Side-chain swaps in a nanobody against a Mesorhizobium DUF982 protein

The site on this DUF982 domain-containing protein from Mesorhizobium poses a problem of mixed chemistry. Its largely helical surface displays leucine, methionine, phenylalanine and valine among polar and charged groups, so a binder must cover greasy side chains while leaving their neighbours with water or a hydrogen-bonding partner. All structures and outcomes described here are computed, and none has been confirmed by experiment.

Target sequence: MDKLQFTVPVRIKADPTAHVSEIYDVDDALTFLQNWETGRLGPVYQTAMSSCFAAKVNEVTAEQARNDFLNFAQVAGILAKDDAPSTVPEGENGLKPVPK

Starting nanobody: QVQLVESGGGLVQAGGSLRLSCAASGFELSILLMHWYRQAPGKEREWVAAILIPLGLTHYADSVKGRFTISRDNAKNTVYLQMNSLKPEDTAVYYCNVEEYPGPSRLEDYWGQGTQVTVSA

Modelled complex:
């Protein structure tokens, strides 16, 4: 597996009418973050950018960058959530891709 | 036309300093990352330093931490590498590498022609 590839893509839905997008690696995440204009000064956005950069330069793992990007997506309200409520009570089930 | 021009290389005694420049022109998309690499004769190309242009964050290879500083001048689309306390093992051709956003979200790689740095004992 590519050192920058995520083991599990992050699924993004930028607004309720958008198609779900999948972010497969650190480069996809950086591209998304570079194009993100709202809240760029927020600490969660800056942490995601910093972690993705650190992954690019082999300072942290792609999975650490994924975790920080995931947190950004959750705080920004763009994480795709269609199947999460049925599995939320205890963490045996993570978030899953769901057809729109 | 996209162009990267490195300059500032030369011959210097050990313990001396040089400042390299990488001037970028012709980019239609935002520059995301600028890297410095170096390659000594008979060796593989080695990563030296990088800067994340939007936030100004920098990172360095362990072999150059504390001696080299990368900086930028966005008005000139230029990145600098200040090299202090130079050692003979820093002798190499130094290359600038730029990653730019393409429209389909994949980064494009661009390389300069390199500038020679020679550090005499």
């Amino acid at each position: 597996m590519d050192k920058l590839q995520f083991t599990v893509p992050v699924r993004i839905k930028a607004d309720p009418t958008a198609h779900v997008s999948e972010i497969y690696d650190v480069d996809d995440a950086l591209t998304f973050l570079q194009n993100w204009e709202t809240g760029r000064l927020g600490p969660v956005y800056q942490t995601a950018m910093s972690s993705c950069f650190a992954a690019k330069v082999n300072e942290v793992t792609a999975e650490q960058a994924r975790n920080d990007f995931l947190n950004f997506a959750q705080v920004a309200g763009i994480l795709a959530k269609d199947d999460a409520p049925s599995t939320v009570p205890e963490g045996e089930n993570g978030l899953k891709p769901v057809p729109k | 036309q996209v162009q990267l021009v490195e300059s500032g290389g030369g011959l210097v005694q050990a313990g001396g300093s040089l400042r390299l420049s990488c001037a970028a022109s012709g980019f239609e998309l935002s520059i995301l990352l600028m890297h410095w690499y170096r390659q000594a004769p008979g060796k593989e190309r080695e990563w030296v330093a990088a800067i994340l242009i939007p936030l100004g964050l920098t990172h360095y290879a362990d072999s150059v931490k504390g001696r080299f500083t990368i900086s930028r001048d966005n008005a000139k689309n230029t990145v600098y590498l200040q090299m202090n306390s130079l050692k003979p093992e820093d002798t190499a051709v130094y290359y600038c590498n730029v990653e730019e956003y393409p429209g389909p979200s994949r980064l494009e790689d661009y390389w300069g022609q390199g500038t020679q740095v020679t550090v005499s004992a």

Numbering is sequential along each chain and follows no antibody scheme. Residues belong to the binder unless assigned to the target. In the starting model, CDR2 lies over target M49 and F53, while CDR1 and CDR3 reach target L30, Q34 and K56. Each candidate is made from the best design so far, the incumbent, and compared with it. Swaps carry forward only when their candidate becomes the incumbent.

1. With S30D and L57W, predicted affinity decreases sharply. In the incumbent, S30 in CDR1 grazes target Q34, and L57 in CDR2 rests against target S50 and F53. The candidate cannot be placed reliably on the target. Tryptophan may crowd the helix, or the new carboxylate may be poorly accommodated, but the two effects cannot be separated.

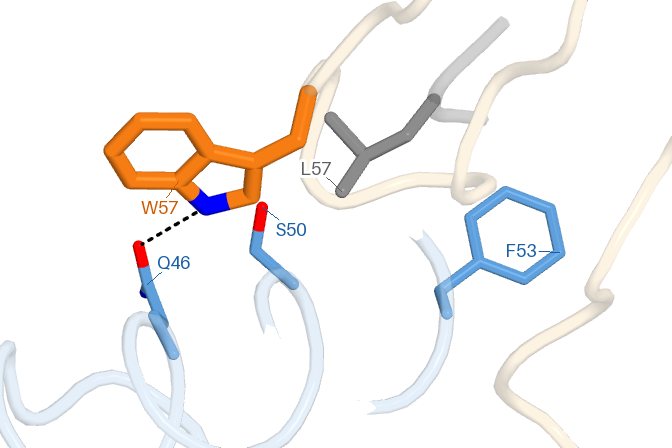
L57W beside target Q46, S50 and F53, with the old side chain gray, the new one orange and target residues blue. Dashes in these pictures mark polar contacts in a single prediction; only those that persist from model to model count as bonds in the text.

2. With G103R and S105G in CDR3, predicted affinity increases. G103 has no consistent partner, whereas R103 brushes target T31. Position 105 trades a marginal contact with target T31 for a backbone hydrogen bond to target D28, and P104 settles against target T31. Glycine's flexibility may let the loop approach more closely, although neither swap is tested alone. This candidate becomes the incumbent.

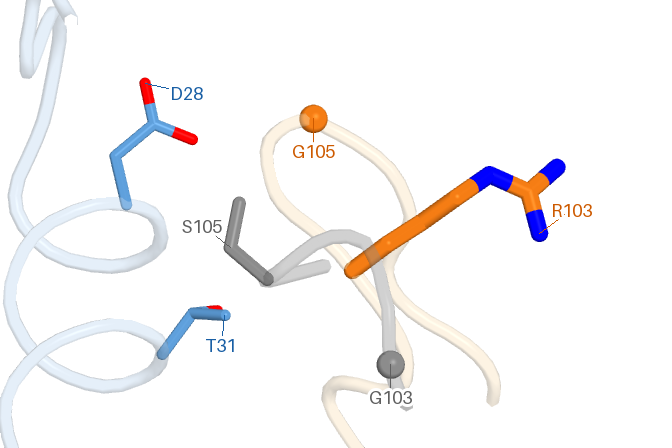
G103R and S105G with target D28 and T31.

3. L55T and T58V make the candidate far less likely to bind, by the model. Of these CDR2 residues, L55 lies against target Q46 and M49, while T58 only skims target F53. No dependable complex emerges after the swaps. Short, polar threonine could leave the methionine uncovered, though the valine may also contribute.

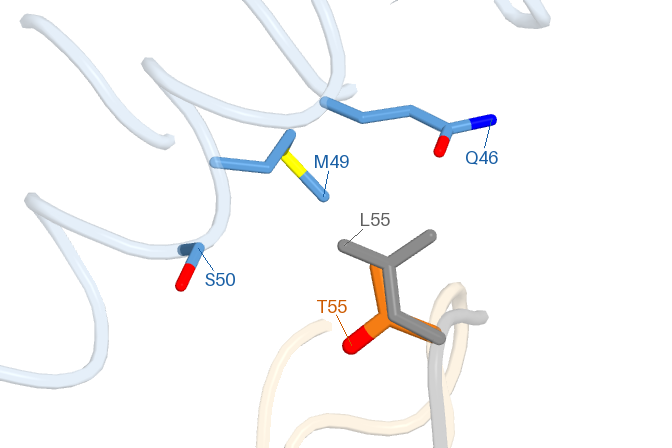
L55T with target Q46, M49 and S50.

4. H59F brings a large decrease in predicted affinity. The CDR2 histidine fits against target F53, V57 and E59 and forms a hydrogen bond to that glutamate. With phenylalanine, the binder's placement becomes uncertain. An aromatic ring alone thus seems insufficient, and histidine's smaller size or polarity may matter where hydrophobic surface meets an acidic residue.

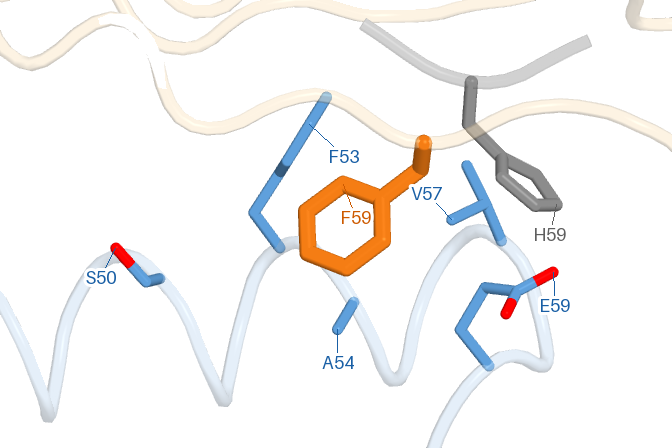
H59F with target F53, A54, V57 and E59.

5. After A50W, predicted affinity decreases steeply. A50 in CDR2 sets its methyl group against target F53, and the tryptophan candidate has no trustworthy bound arrangement. Since L33, L52, L57 and H59 surround the same target ring, there is probably no room for an indole.

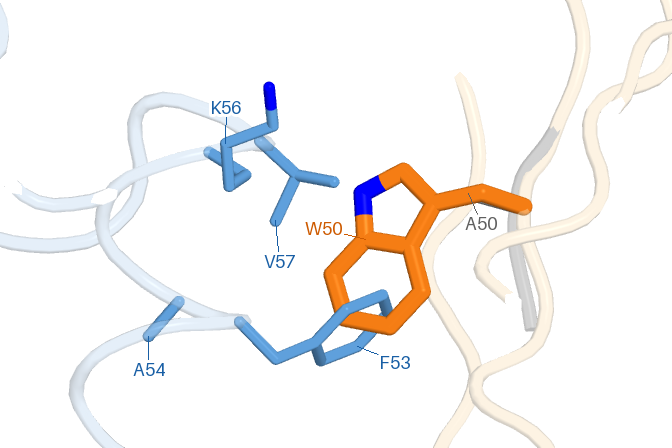
A50W with target F53, K56 and V57.

6. The candidate carrying L32F and L55R is much less likely to bind, by the model. Beforehand, L32 in CDR1 meets target L30 and Q34, and L55 meets target Q46 and M49. Afterwards, the complex is too uncertain to assign contacts. Extra bulk at 32 or a charge beside the target methionine could each be responsible.

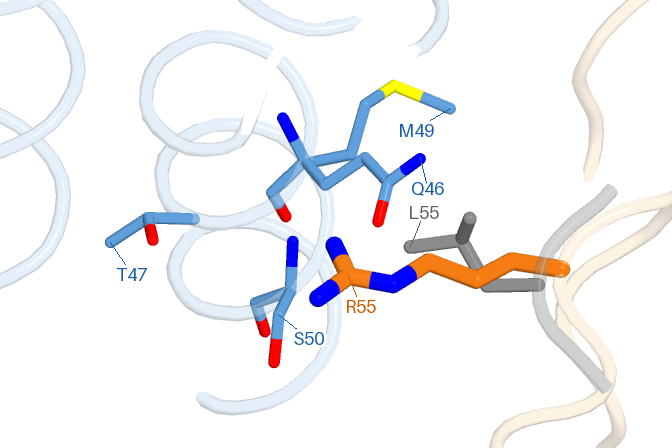
L55R with target Q46, M49 and S50.

7. L55I causes predicted affinity to decrease greatly. Leucine sits firmly against target Q46 and M49, whereas isoleucine makes only glancing contact with these and target S50. The two side chains are isomers of similar hydrophobicity, so shape is the likely cause: branching next to the backbone appears to reach this surface less well.

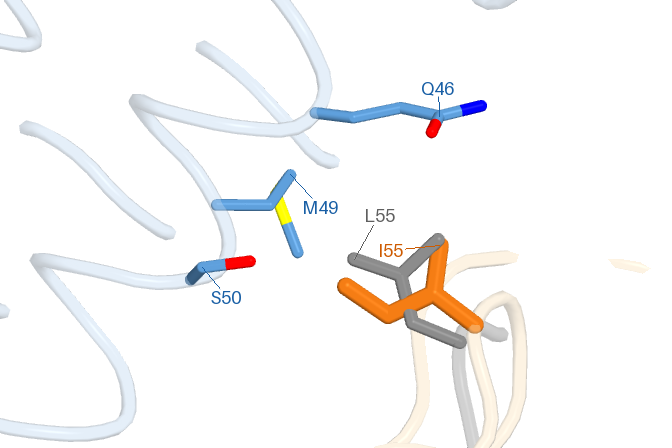
L55I with target Q46, M49 and S50.

8. With L52M in CDR2, predicted affinity decreases. Methionine keeps leucine's contacts with target M49 and F53 and also reaches target L30, while Y101 gains a hydrogen bond to target D27. These additions do not explain the result. One possibility is that a flexible, unbranched chain fills the space less snugly.

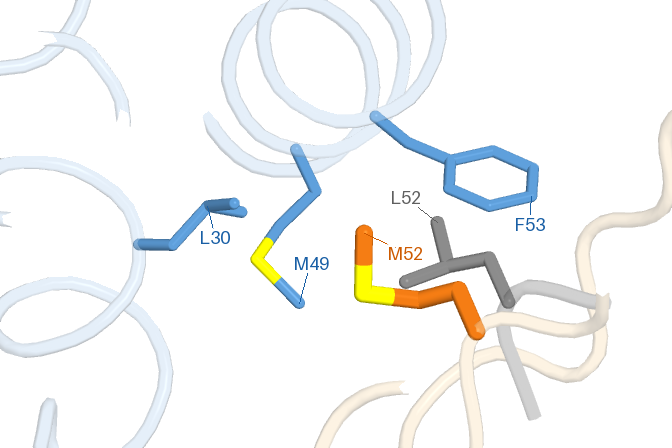
L52M with target L30, M49 and F53.

9. A50E and G105H together leave the nanobody far less likely to bind, by the model. The incumbent has A50 against target F53 and the G105 backbone hydrogen-bonded to target D28, but the candidate finds no credible docking position. Burying a carboxylate beside phenylalanine is generally costly, and histidine may restrict the loop. Either could account for the loss.

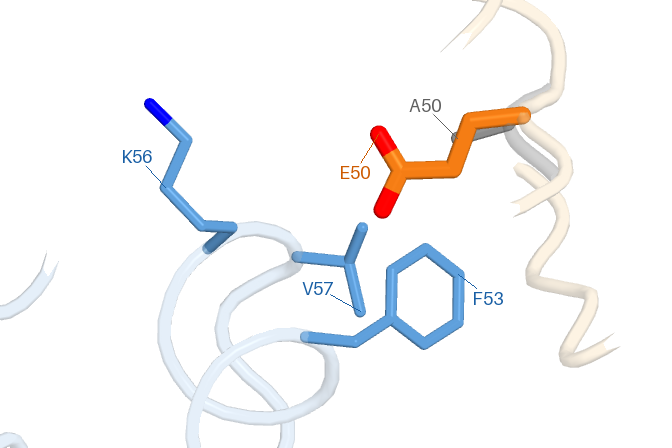
A50E with target F53, K56 and V57.

10. For L32P, predicted affinity decreases sharply. Leucine leans on target L30 and Q34, while the proline candidate yields no interface that can be read with confidence. Proline removes a backbone NH and restricts rotation, so it may distort CDR1 as well as shorten the side chain's reach.

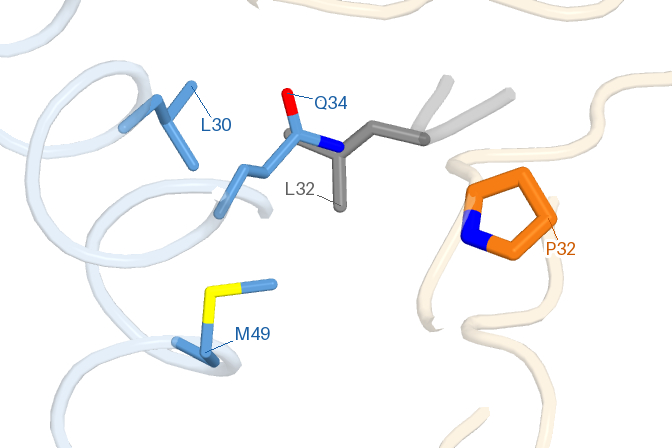
L32P with target L30, Q34 and M49.

11. L33K in CDR1 makes binding much less likely, by the model. Binder L33 nestles against target F53 and K56, and with lysine there the bound orientation is unresolved. A positive charge probably suits neither neighbour, being hard to solvate beside the phenylalanine and repelled by the target lysine.

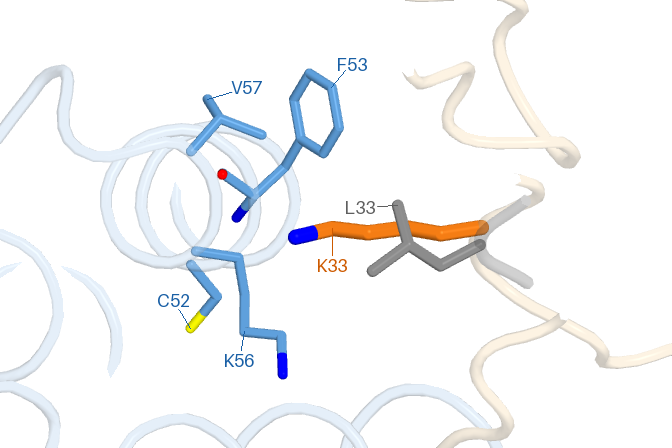
Binder L33K with target F53, K56 and V57.

12. Following T58L, predicted affinity decreases. Either side chain only skims target F53, but contacts disappear elsewhere. The S30 backbone loses a hydrogen bond to target Q34, H59 loses its bond to target E59, and L55 no longer rests on target Q46. Position 58 may therefore act indirectly, by influencing how the loops sit.

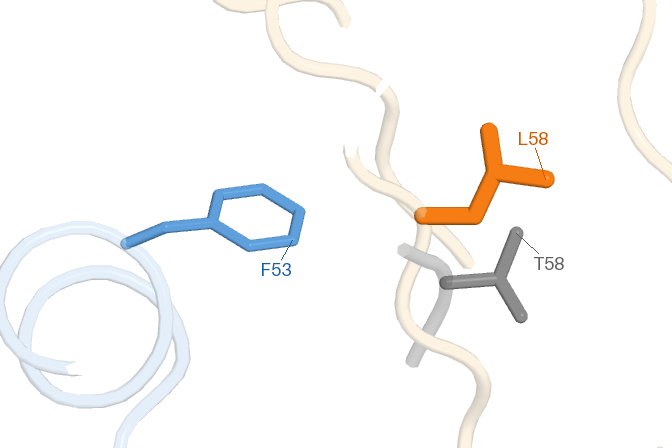
T58L with target F53.

13. H59I produces a large decrease in predicted affinity. Isoleucine still meets target F53, V57 and E59 and adds target A54, but cannot form histidine's hydrogen bond. The binder shifts: L57 exchanges target S50 for target M49, L55 leaves target Q46, and P104 leaves target T31. Together with H59F, this suggests that histidine's shape and polarity help seat the binder.

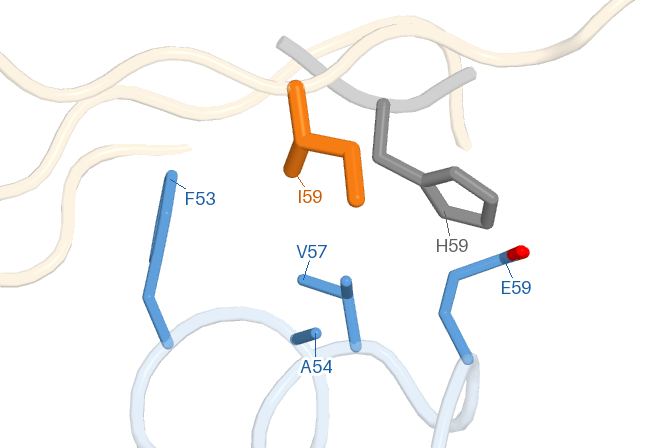
H59I with target F53, A54, V57 and E59.

14. L57V makes the candidate more likely to bind, by the model. The shorter side chain releases target S50 but keeps target F53. H59 now reaches target A54, and Y101 gains a hydrogen bond to target D27 and a backbone hydrogen bond to target Q34. Less bulk may let these other residues settle. H59 loses its hydrogen bond to target E59, so that bond alone is unlikely to explain the preference for histidine. L57V joins the incumbent.

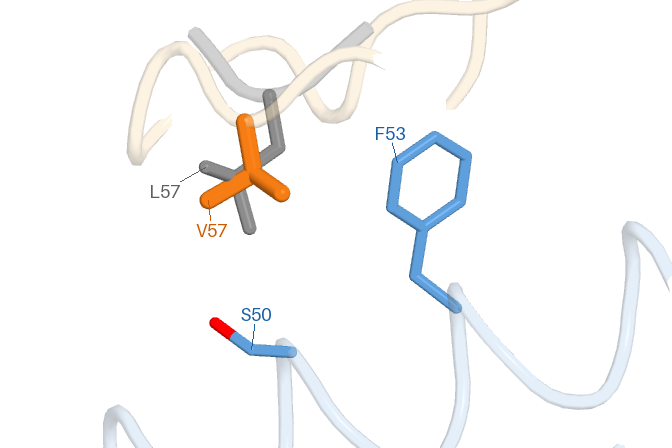
L57V with target S50 and F53.

15. After P104I, predicted affinity increases. Proline lies against target T31, whereas isoleucine merely brushes L95 and P97 near the target's C terminus. In CDR1, I31 gains contact with target L33 and Q34, including a backbone hydrogen bond to the latter. Meanwhile L32 gives up target Q34 and M49, and Y101 loses its backbone bond to target Q34. The benefit may come from this rearrangement more than from isoleucine's own contacts. The swap carries forward.

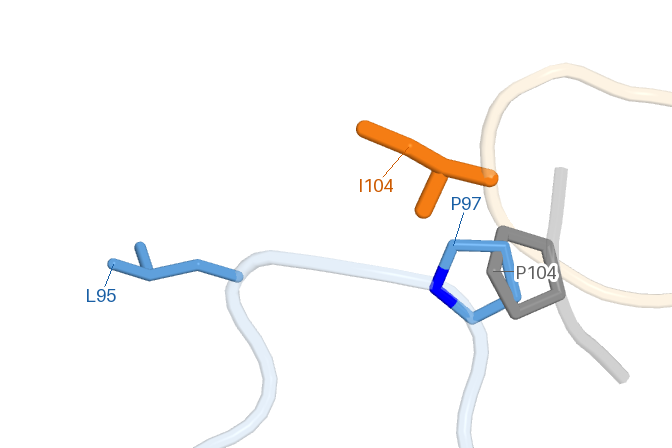
P104I with target L95 and P97.

16. With Y101W in CDR3, binding becomes far less likely, by the model. Tyrosine forms hydrogen bonds to target D27 and K56 and lies against target D27 and L30. Tryptophan spreads over target L30, T31, Q34 and K56 but makes neither bond. The tyrosine hydroxyl, which can both donate and accept, probably suits this acid and base pair better than a larger ring does.

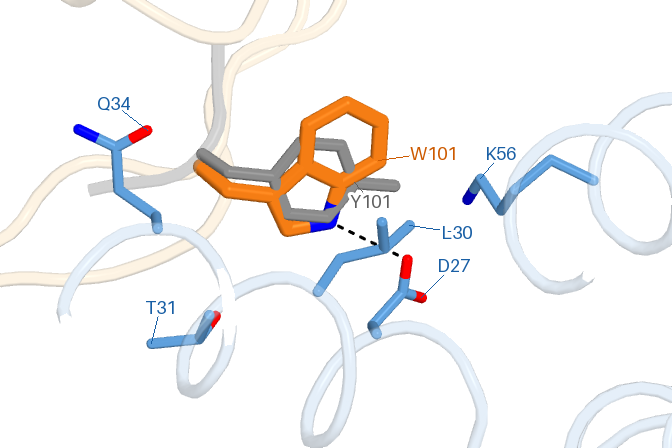
Y101W with target D27, L30, T31, Q34 and K56.

17. S30Y gives an increase in predicted affinity. The incumbent's serine is hydrogen-bonded to target R40. Tyrosine instead lies against target R40 and Y45 and makes a backbone hydrogen bond to target Q34. An aromatic ring plausibly complements the flat faces of arginine and tyrosine, covering surface that serine cannot. This candidate takes over as the incumbent.

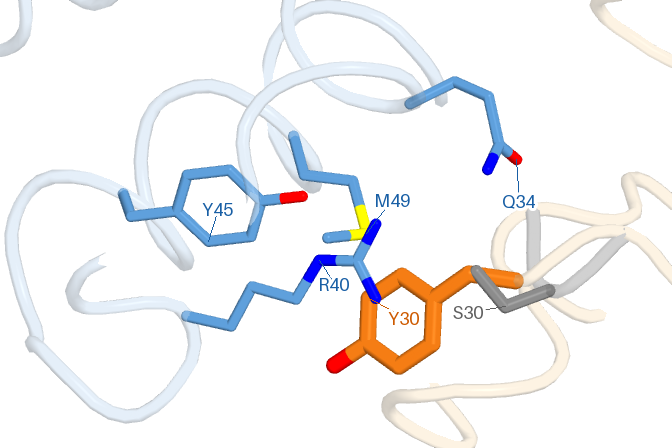
S30Y with target Q34, R40 and Y45.

18. With Y30E, predicted affinity decreases greatly. Glutamate forms a salt bridge with target R40, but the ring contacts and this position's backbone bond to target Q34 vanish. I31 also parts from target L33, and P54 from target M49. Charge pairing apparently cannot replace the fit of the aromatic ring, and the incumbent keeps Y30.

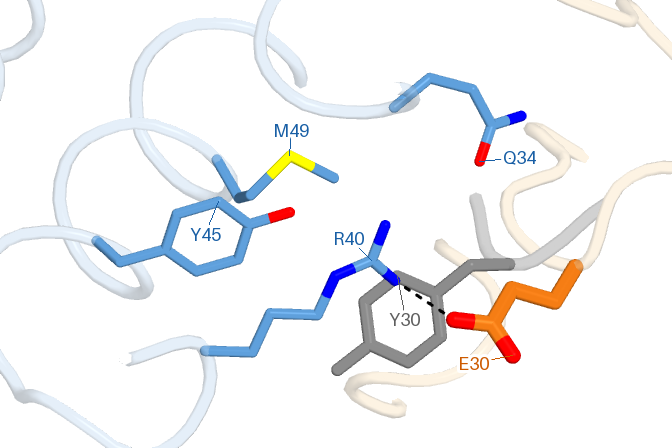
Y30E with target Q34, R40, Y45 and M49.

The best design overall is candidate 17, which carries S30Y, L57V, G103R, P104I and S105G. Its predicted affinity is far higher than that of the starting nanobody, and its interface is modelled with confidence.

Final nanobody: QVQLVESGGGLVQAGGSLRLSCAASGFELYILLMHWYRQAPGKEREWVAAILIPLGVTHYADSVKGRFTISRDNAKNTVYLQMNSLKPEDTAVYYCNVEEYPRIGRLEDYWGQGTQVTVSA

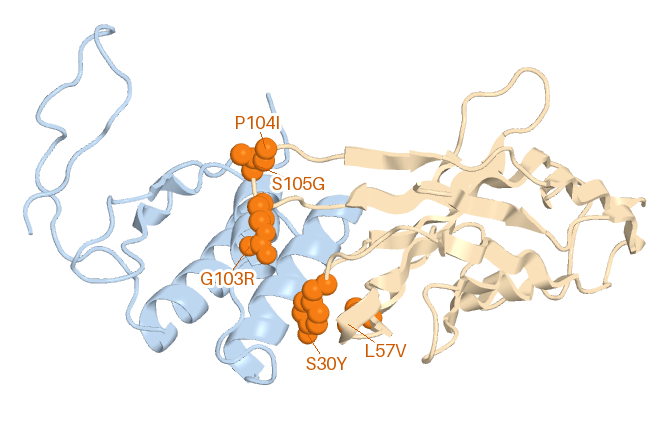
The whole final complex, with the target pale blue, the binder pale orange and side chains that differ from the start as orange spheres.

The predictions favor a closely fitted, mostly hydrophobic surface around target F53 and M49. Binder L33, A50, L52, V57 and H59 surround the phenylalanine, while binder I31, L52, P54 and L55 cover the methionine, and framework W47 meets target V57. Among the residues tried, leucine is preferred at 33, 52 and 55, small alanine at 50, compact valine at 57 and histidine at 59.

Around that patch, the predictions favor tyrosine at 30 against target R40 and Y45, CDR1 backbone hydrogen bonds to target Q34, and tyrosine at 101 linking target D27 and K56. E99 forms a salt bridge with target K56, although no swap tests its importance. R103, I104 and G105 are favored too, possibly through loop conformation, since only R103 retains firm contact in the final model, with target N35.

By the model, the changes to avoid are bulk at 50, charge within the hydrophobic patch, proline at 32, leucine at 58, purely nonpolar side chains at 59, and glutamate in place of the ring at 30. Even conservative swaps such as L55I, L52M and Y101W decrease predicted affinity, which suggests that this site selects for exact shape and well-placed polar groups over added contact alone.